# Mutating a nanobody against a dehydratase subunit

The target is the dehydratase medium subunit from Bacillota.

Target sequence: MRAYEEIKPAVVIYCEDENAGSAYLNRICEGLEEEGVPFEVVIKSGDEPEFMAQNAARDSRIGIGIFLGRDGTCLLQHTKMPYNMPVMKIHGRLASAGDYRRLGANAARLAKNVPLSF

Starting nanobody, numbered sequentially along the chain: QVQLVESGGGVVQPGRSLRLSCAASGSNFSILRMGWYRQAPGKQRELVASIFSESGSTNYADSVKGRFTISRDNSKNTMYLQMNSLKPEDTAVYYCYARVFLRDGDILRYNTEYWGQGTQVTVSS

Predicted starting complex, target first:
Amino acid sequence: MRAYEEIKPAVVIYCEDENAGSAYLNRICEGLEEEGVPFEVVIKSGDEPEFMAQNAARDSRIGIGIFLGRDGTCLLQHTKMPYNMPVMKIHGRLASAGDYRRLGANAARLAKNVPLSF
Amino acid sequence: QVQLVESGGGVVQPGRSLRLSCAASGSNFSILRMGWYRQAPGKQRELVASIFSESGSTNYADSVKGRFTISRDNSKNTMYLQMNSLKPEDTAVYYCYARVFLRDGDILRYNTEYWGQGTQVTVSS
């Protein structure tokens, strides 16, 4: 066991195991990668997407979290927002691949843009 | 760990073609993005082309647009660079790179970047 790991200021993504390596996750990460913002992915299961997104944001040193649920529901959250008011939400049944890429890009832009837009 | 192995470099006359290949191997990884950089003697390393594994979205340096084509075979974790209408200024060492996810228990680590050893491309009469 290593005593310490490298810690980076990063967007934190919680995803359910069903989405480890999924097209959904890949498209979110494409958006983040194109904007040049570091991110970390942690596999976590949870019953409430808004709670999961809030916890991901709290795990992030820059206060930005994403939750990607097994059905494709995806939330972008910032620690300064109420848990029930995510910055962006994707409903899995209605979403396109471009929506996930856009959410990832918006997470990166949020990290680079001090004023928040609600 | 991930290893990248390039092949397909060589010496060719101007106007001819070469195809570079880069195969990724290892365990517990998946690829987000692969691409090629090149470095000529005395110059800084520059991006040539890149491709995202899932979307297939590509990016090219202006100097190679219309002449080079990047592609992937995801089933083989292999990326290709078709280099047509080669010019002397394309002479360089070409490096394959990949940005990957490494599965470590409950963590997918993305902060790793892997590079090949480089393959020489020389375009001269």

Every structure and outcome here is a computed prediction, not a measurement.

## Step 1: p.Glu54Tyr/p.Ser55His

Putting aromatic rings at two neighbouring CDR2 positions makes the modelled interaction much weaker. In the starting binder, Glu54 lies against target Ala23 and Asn26, while Ser55 touches target Arg27 and hydrogen-bonds to target Glu30 through both backbone and side chain. The mutant cannot be placed reliably, so crowding of this snug polar site is only a possible explanation. The starting design remains the current lead.

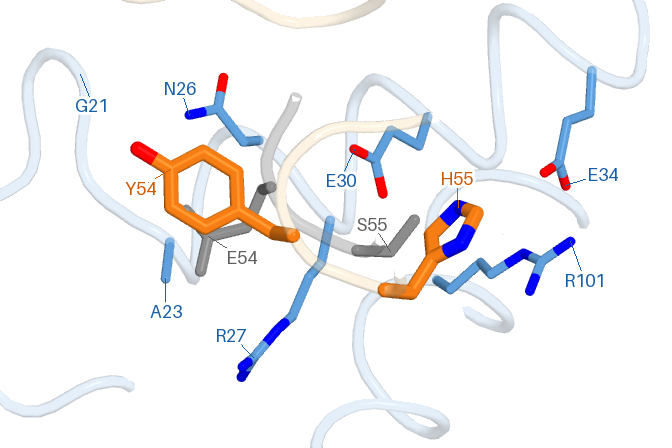
The p.Glu54Tyr/p.Ser55His site, with old side chains in gray, new ones in orange and target residues, including Asn26, Arg27 and Glu30, in blue. Here and below, any dashes link polar atoms that lie close in one sampled model; the text follows the consensus of the predictions, so the two can differ.

## Step 2: p.Leu32Val/p.Tyr110Phe

With a shorter side chain in CDR1 and a hydroxyl removed in CDR3, the design ranks far lower. The binder's Leu32 rests on target Asn26, Cys29 and Glu33, and its Tyr110 meets target Phe39 and hydrogen-bonds to target Glu33. Valine has less reach and phenylalanine cannot make that bond. Either could matter, but the mutant's position is too uncertain to tell.

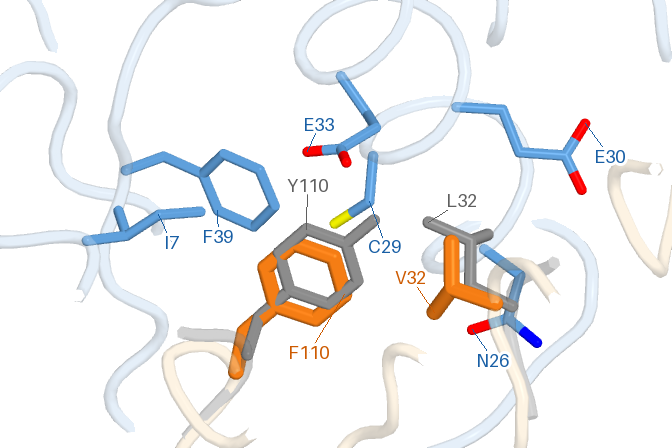
The p.Leu32Val/p.Tyr110Phe mutations beside target Asn26, Cys29, Glu33 and Phe39.

## Step 3: p.Arg99Gly/p.Leu102Ile

This CDR3 pair strengthens the modelled interaction and becomes the current lead. Binder Arg99 gives up a salt bridge to target Glu33, and Gly99 makes no lasting contact in its place. Neither residue at binder position 102 engages the target. Glycine may let the loop settle differently, but the contacts do not explain the gain.

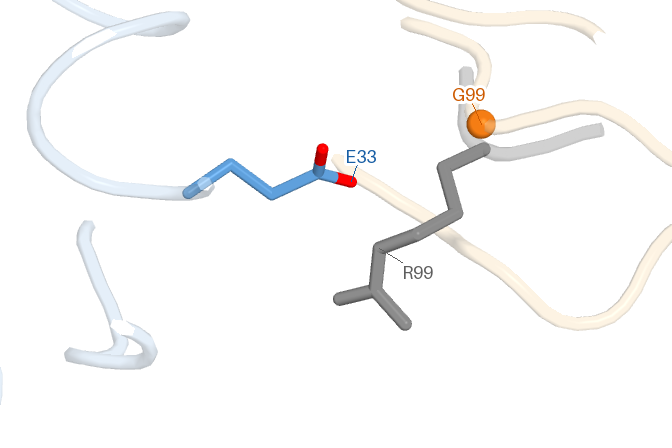
The p.Arg99Gly mutation with target Glu33.

## Step 4: p.Asp104Glu/p.Glu113Lys

Lengthening one acidic CDR3 side chain and reversing the charge of another moves the design higher, and both mutations are carried forward. Neither position holds a steady target contact before or after. An electrostatic benefit near this glutamate-rich surface is conceivable, though neither mutation is tested alone.

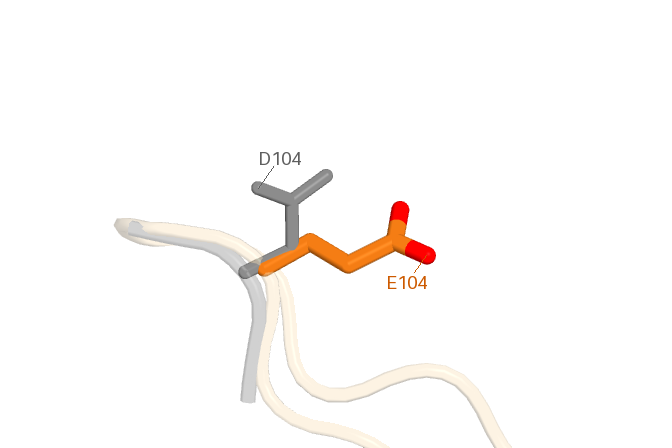
The p.Asp104Glu mutation, with no target residue near enough to draw.

## Step 5: p.Tyr97Val/p.Leu108Tyr

The modelled interaction weakens with these two mutations. Binder Tyr108 keeps leucine's backbone hydrogen bond to target Val41, reaches target Ala20, Gly21 and Leu25, and hydrogen-bonds to the backbone of that glycine. More contact evidently does not guarantee a better design. Binder position 97 stays out of the interface, but losing its ring might cost the nanobody internal support.

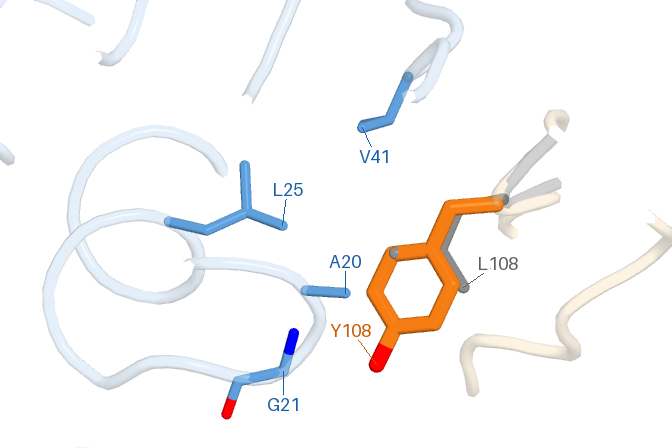
The p.Leu108Tyr mutation among target Ala20, Gly21, Leu25 and Val41.

## Step 6: p.Phe52Thr/p.Glu54Phe

Removing one CDR2 ring and adding another drops the design far below the current lead. Binder Phe52 spans target Glu30 and Glu33, whereas threonine reaches only Glu30. Binder Phe54 still meets target Ala23 and Asn26, but both it and its neighbour Ser55 lose touch with target Arg27. Thinner coverage of this helix plausibly contributes.

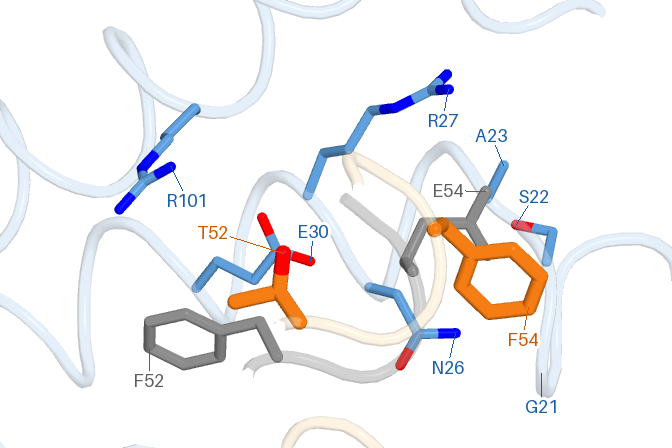
The p.Phe52Thr/p.Glu54Phe mutations facing target Ala23, Asn26, Arg27 and Glu30.

## Step 7: p.Arg103Pro/p.Asp106Thr

This CDR3 variant ranks lower. Proline removes the salt bridge from binder Arg103 to target Asp17, while binder Thr106 preserves the backbone hydrogen bond to target Ile43. A new salt bridge between binder Arg109 and target Glu40 apparently fails to compensate. Proline may also constrain the loop.

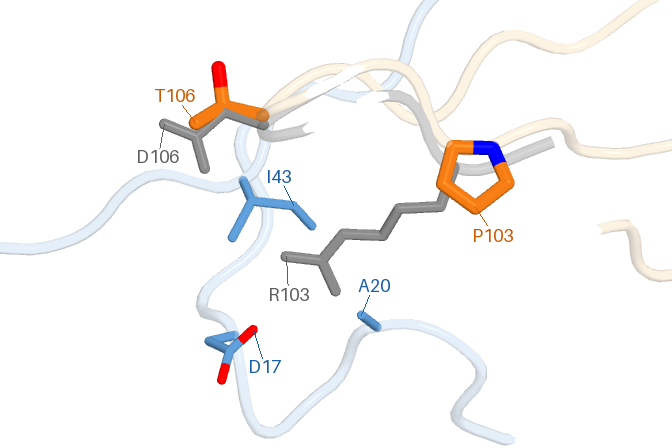
The p.Arg103Pro/p.Asp106Thr mutations near target Asp17, Ala20 and Ile43.

## Step 8: p.Arg33Lys/p.Phe52Ser

A much weaker modelled interaction follows from this pair. Binder Lys33 forms a salt bridge with target Glu33, which the arginine only grazes in the current lead. However, binder Ser52 loses the ring's contact with that glutamate, and binder Ser55 slips off target Arg27. The echo of step 6 suggests that a small polar residue is a poor substitute for Phe52.

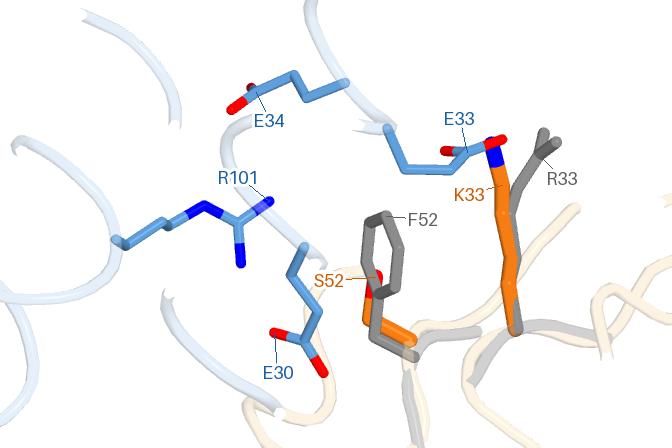
The p.Arg33Lys/p.Phe52Ser mutations beside target Glu30, Glu33 and Glu34.

## Step 9: p.Ser55Glu/p.Asp106Val

Together these mutations rank below the current lead. Binder Glu55 gains a salt bridge to target Arg27 and touches target Arg101, but gives up serine's hydrogen bonds to target Glu30. Although binder Ser53 and Glu54 pick up bonds to that glutamate, another negative charge beside it may be unfavorable. Binder Val106 retains the backbone bond to target Ile43.

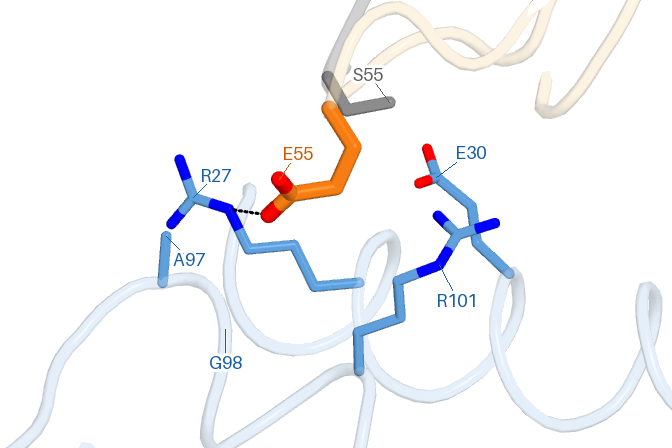
The p.Ser55Glu mutation with target Arg27, Glu30 and Arg101.

## Step 10: p.Phe52Ala/p.Ser57Leu

Shrinking one CDR2 side chain while enlarging another weakens the modelled interaction. Binder Leu57 sits more fully against target Arg101, and binder Glu54 gains a salt bridge to target Arg27. Meanwhile, binder positions 52 and 32 both lose contact with target Glu33, and binder Ser55 leaves target Arg27. The gains seem not to repay those losses.

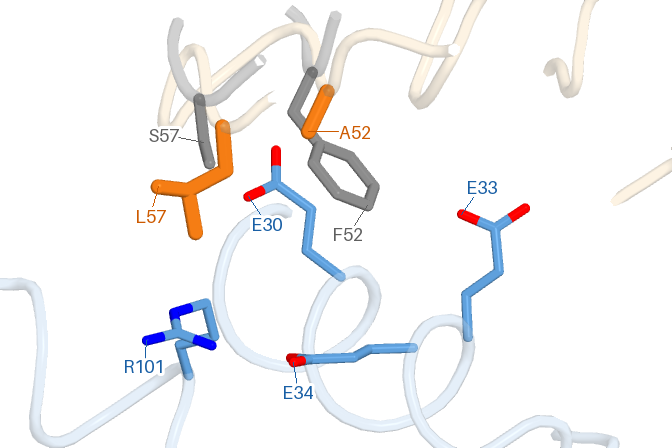
The p.Phe52Ala/p.Ser57Leu mutations alongside target Glu30, Glu33, Glu34 and Arg101.

## Step 11: p.Ser57Thr/p.Arg103Tyr

The design ranks lower with this pair. Binder Thr57, like serine, only brushes target Arg101. Binder Tyr103 trades the salt bridge with target Asp17 for a glancing contact with target Gly21. Read alongside step 7, this suggests that the positive charge is useful.

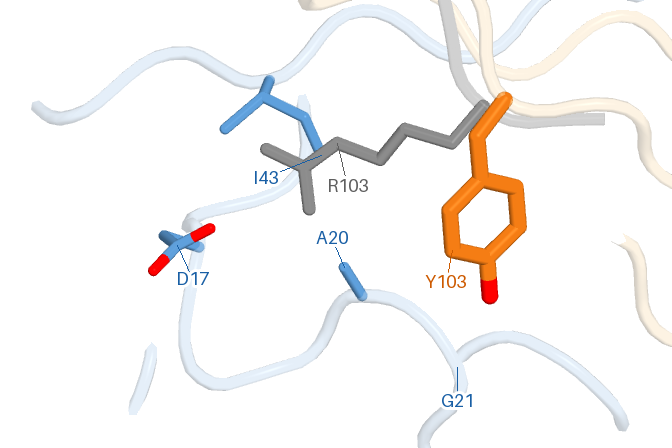
The p.Arg103Tyr mutation near target Asp17, Ala20, Gly21 and Ile43.

## Step 12: p.Phe52Met/p.Ile107Thr

Here the modelled interaction gets weaker. Methionine is large and hydrophobic, yet like the other replacements for binder Phe52 it touches target Glu30 and misses Glu33. A flat ring may cover the carbon stems of those glutamates better. Binder Thr107 also loses isoleucine's hydrophobic contact with target Val42, so the cost could be shared.

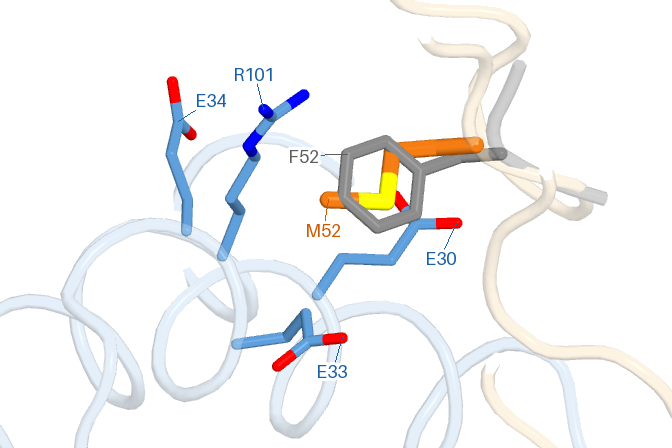
The p.Phe52Met mutation facing target Glu30, Glu33 and Glu34.

## Step 13: p.Ser55Ile/p.Leu108Ser

This combination lands far below the current lead. No dependable arrangement of the complex emerges, leaving only the old contacts as clues. Isoleucine lacks the hydroxyl that binder Ser55 offers target Glu30, and serine lacks the hydrophobic bulk that binder Leu108 lays against target Val41.

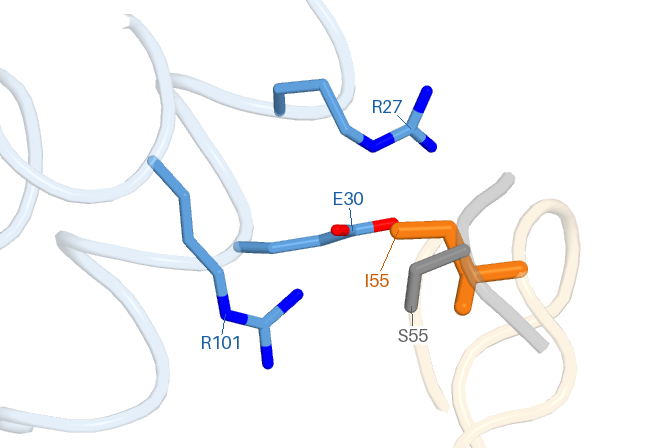
The p.Ser55Ile mutation with target Arg27, Glu30 and Arg101.

## Step 14: p.Ser55Tyr/p.Leu108Val

Different residues at the same positions leave the modelled interaction much weaker than the current lead's. Binder Val108 keeps the backbone bond to target Val41 and also touches target Ile43. Binder Tyr55 hydrogen-bonds to target Arg27 and reaches target Ala97, but no longer bonds to target Glu30. As in step 9, new partners appear not to make up for that loss.

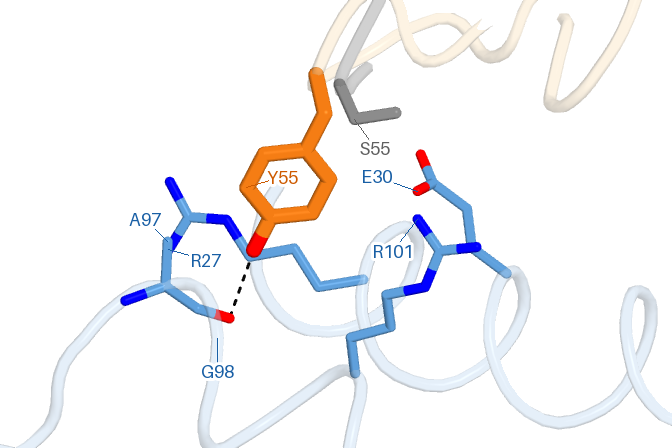
The p.Ser55Tyr mutation among target Arg27, Glu30, Ala97 and Arg101.

## Step 15: p.Asn28Ile/p.Ile102Val

With one mutation in CDR1 and one in CDR3, the design ranks higher and takes over as the current lead. Neither position makes a persistent target contact before or after. Elsewhere, binder Phe29 settles against target Ala20 and Gly21, and binder Phe52 extends to target Glu34, while binder Ser55 parts from target Arg27. The benefit may be indirect, through a shift in how the loops sit.

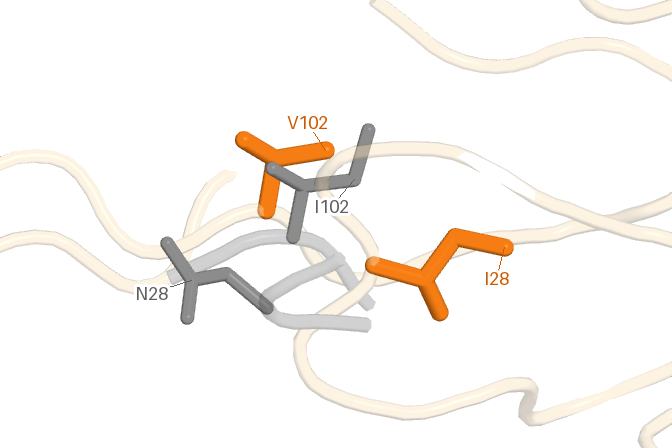
The p.Asn28Ile/p.Ile102Val mutations, with no target residue close enough to show.

## Step 16: p.Arg33Pro/p.Tyr110Asn

These mutations sharply weaken the modelled interaction and are not kept. In the current lead, binder Arg33 and Tyr110 both lie against target Glu33, with the tyrosine also hydrogen-bonding to it and touching target Phe39. The mutant's placement is unreliable, but proline could distort CDR1, and asparagine is probably too short to stand in for tyrosine.

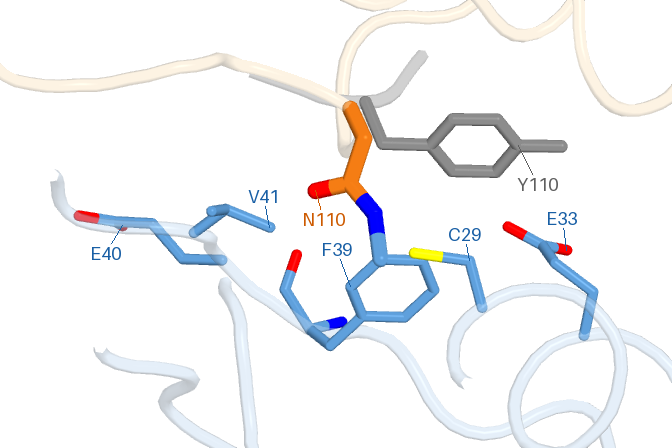
The p.Tyr110Asn mutation beside target Cys29, Glu33 and Phe39.

## The resulting design

The best design comes from step 15. It carries p.Asn28Ile/p.Arg99Gly/p.Leu102Val/p.Asp104Glu/p.Glu113Lys, ranks far above the start and has a confidently predicted interface. Of the mutated residues, only Lys113 contacts the target in the final model, at target Tyr4.

Final sequence: QVQLVESGGGVVQPGRSLRLSCAASGSIFSILRMGWYRQAPGKQRELVASIFSESGSTNYADSVKGRFTISRDNSKNTMYLQMNSLKPEDTAVYYCYAGVFVREGDILRYNTKYWGQGTQVTVSS

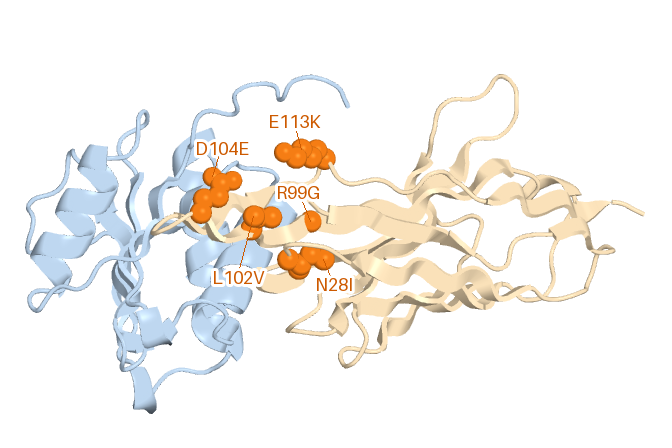
The whole final complex, with the target in pale blue, the binder in pale orange and side chains that differ from the start as orange spheres.

## What this target wants from a binder

Because mutations come in pairs, preferences at single positions are inferences. Along the target helix bearing Glu30 and Glu33, the predictions favor a binder with a flat aromatic ring at Phe52 and a small hydrogen-bonding side chain at Ser55. They also favor keeping the binder's hydrophobic Leu32 and the ring and hydroxyl of Tyr110. Binder Phe101, never mutated, covers target Cys29 and Phe39.

Along the target strand, binder positions 106 and 108 make backbone hydrogen bonds to target Ile43 and Val41. Here the predictions favor aliphatic Ile107 and Leu108 in the binder, plus a positive Arg103 opposite target Asp17.

They disfavor replacing binder Phe52 or Tyr110, enlarging Ser55 or removing the charge of Arg103, even when new contacts appear. The predicted gains come from keeping that core intact while changing the CDR1 and CDR3 residues around it.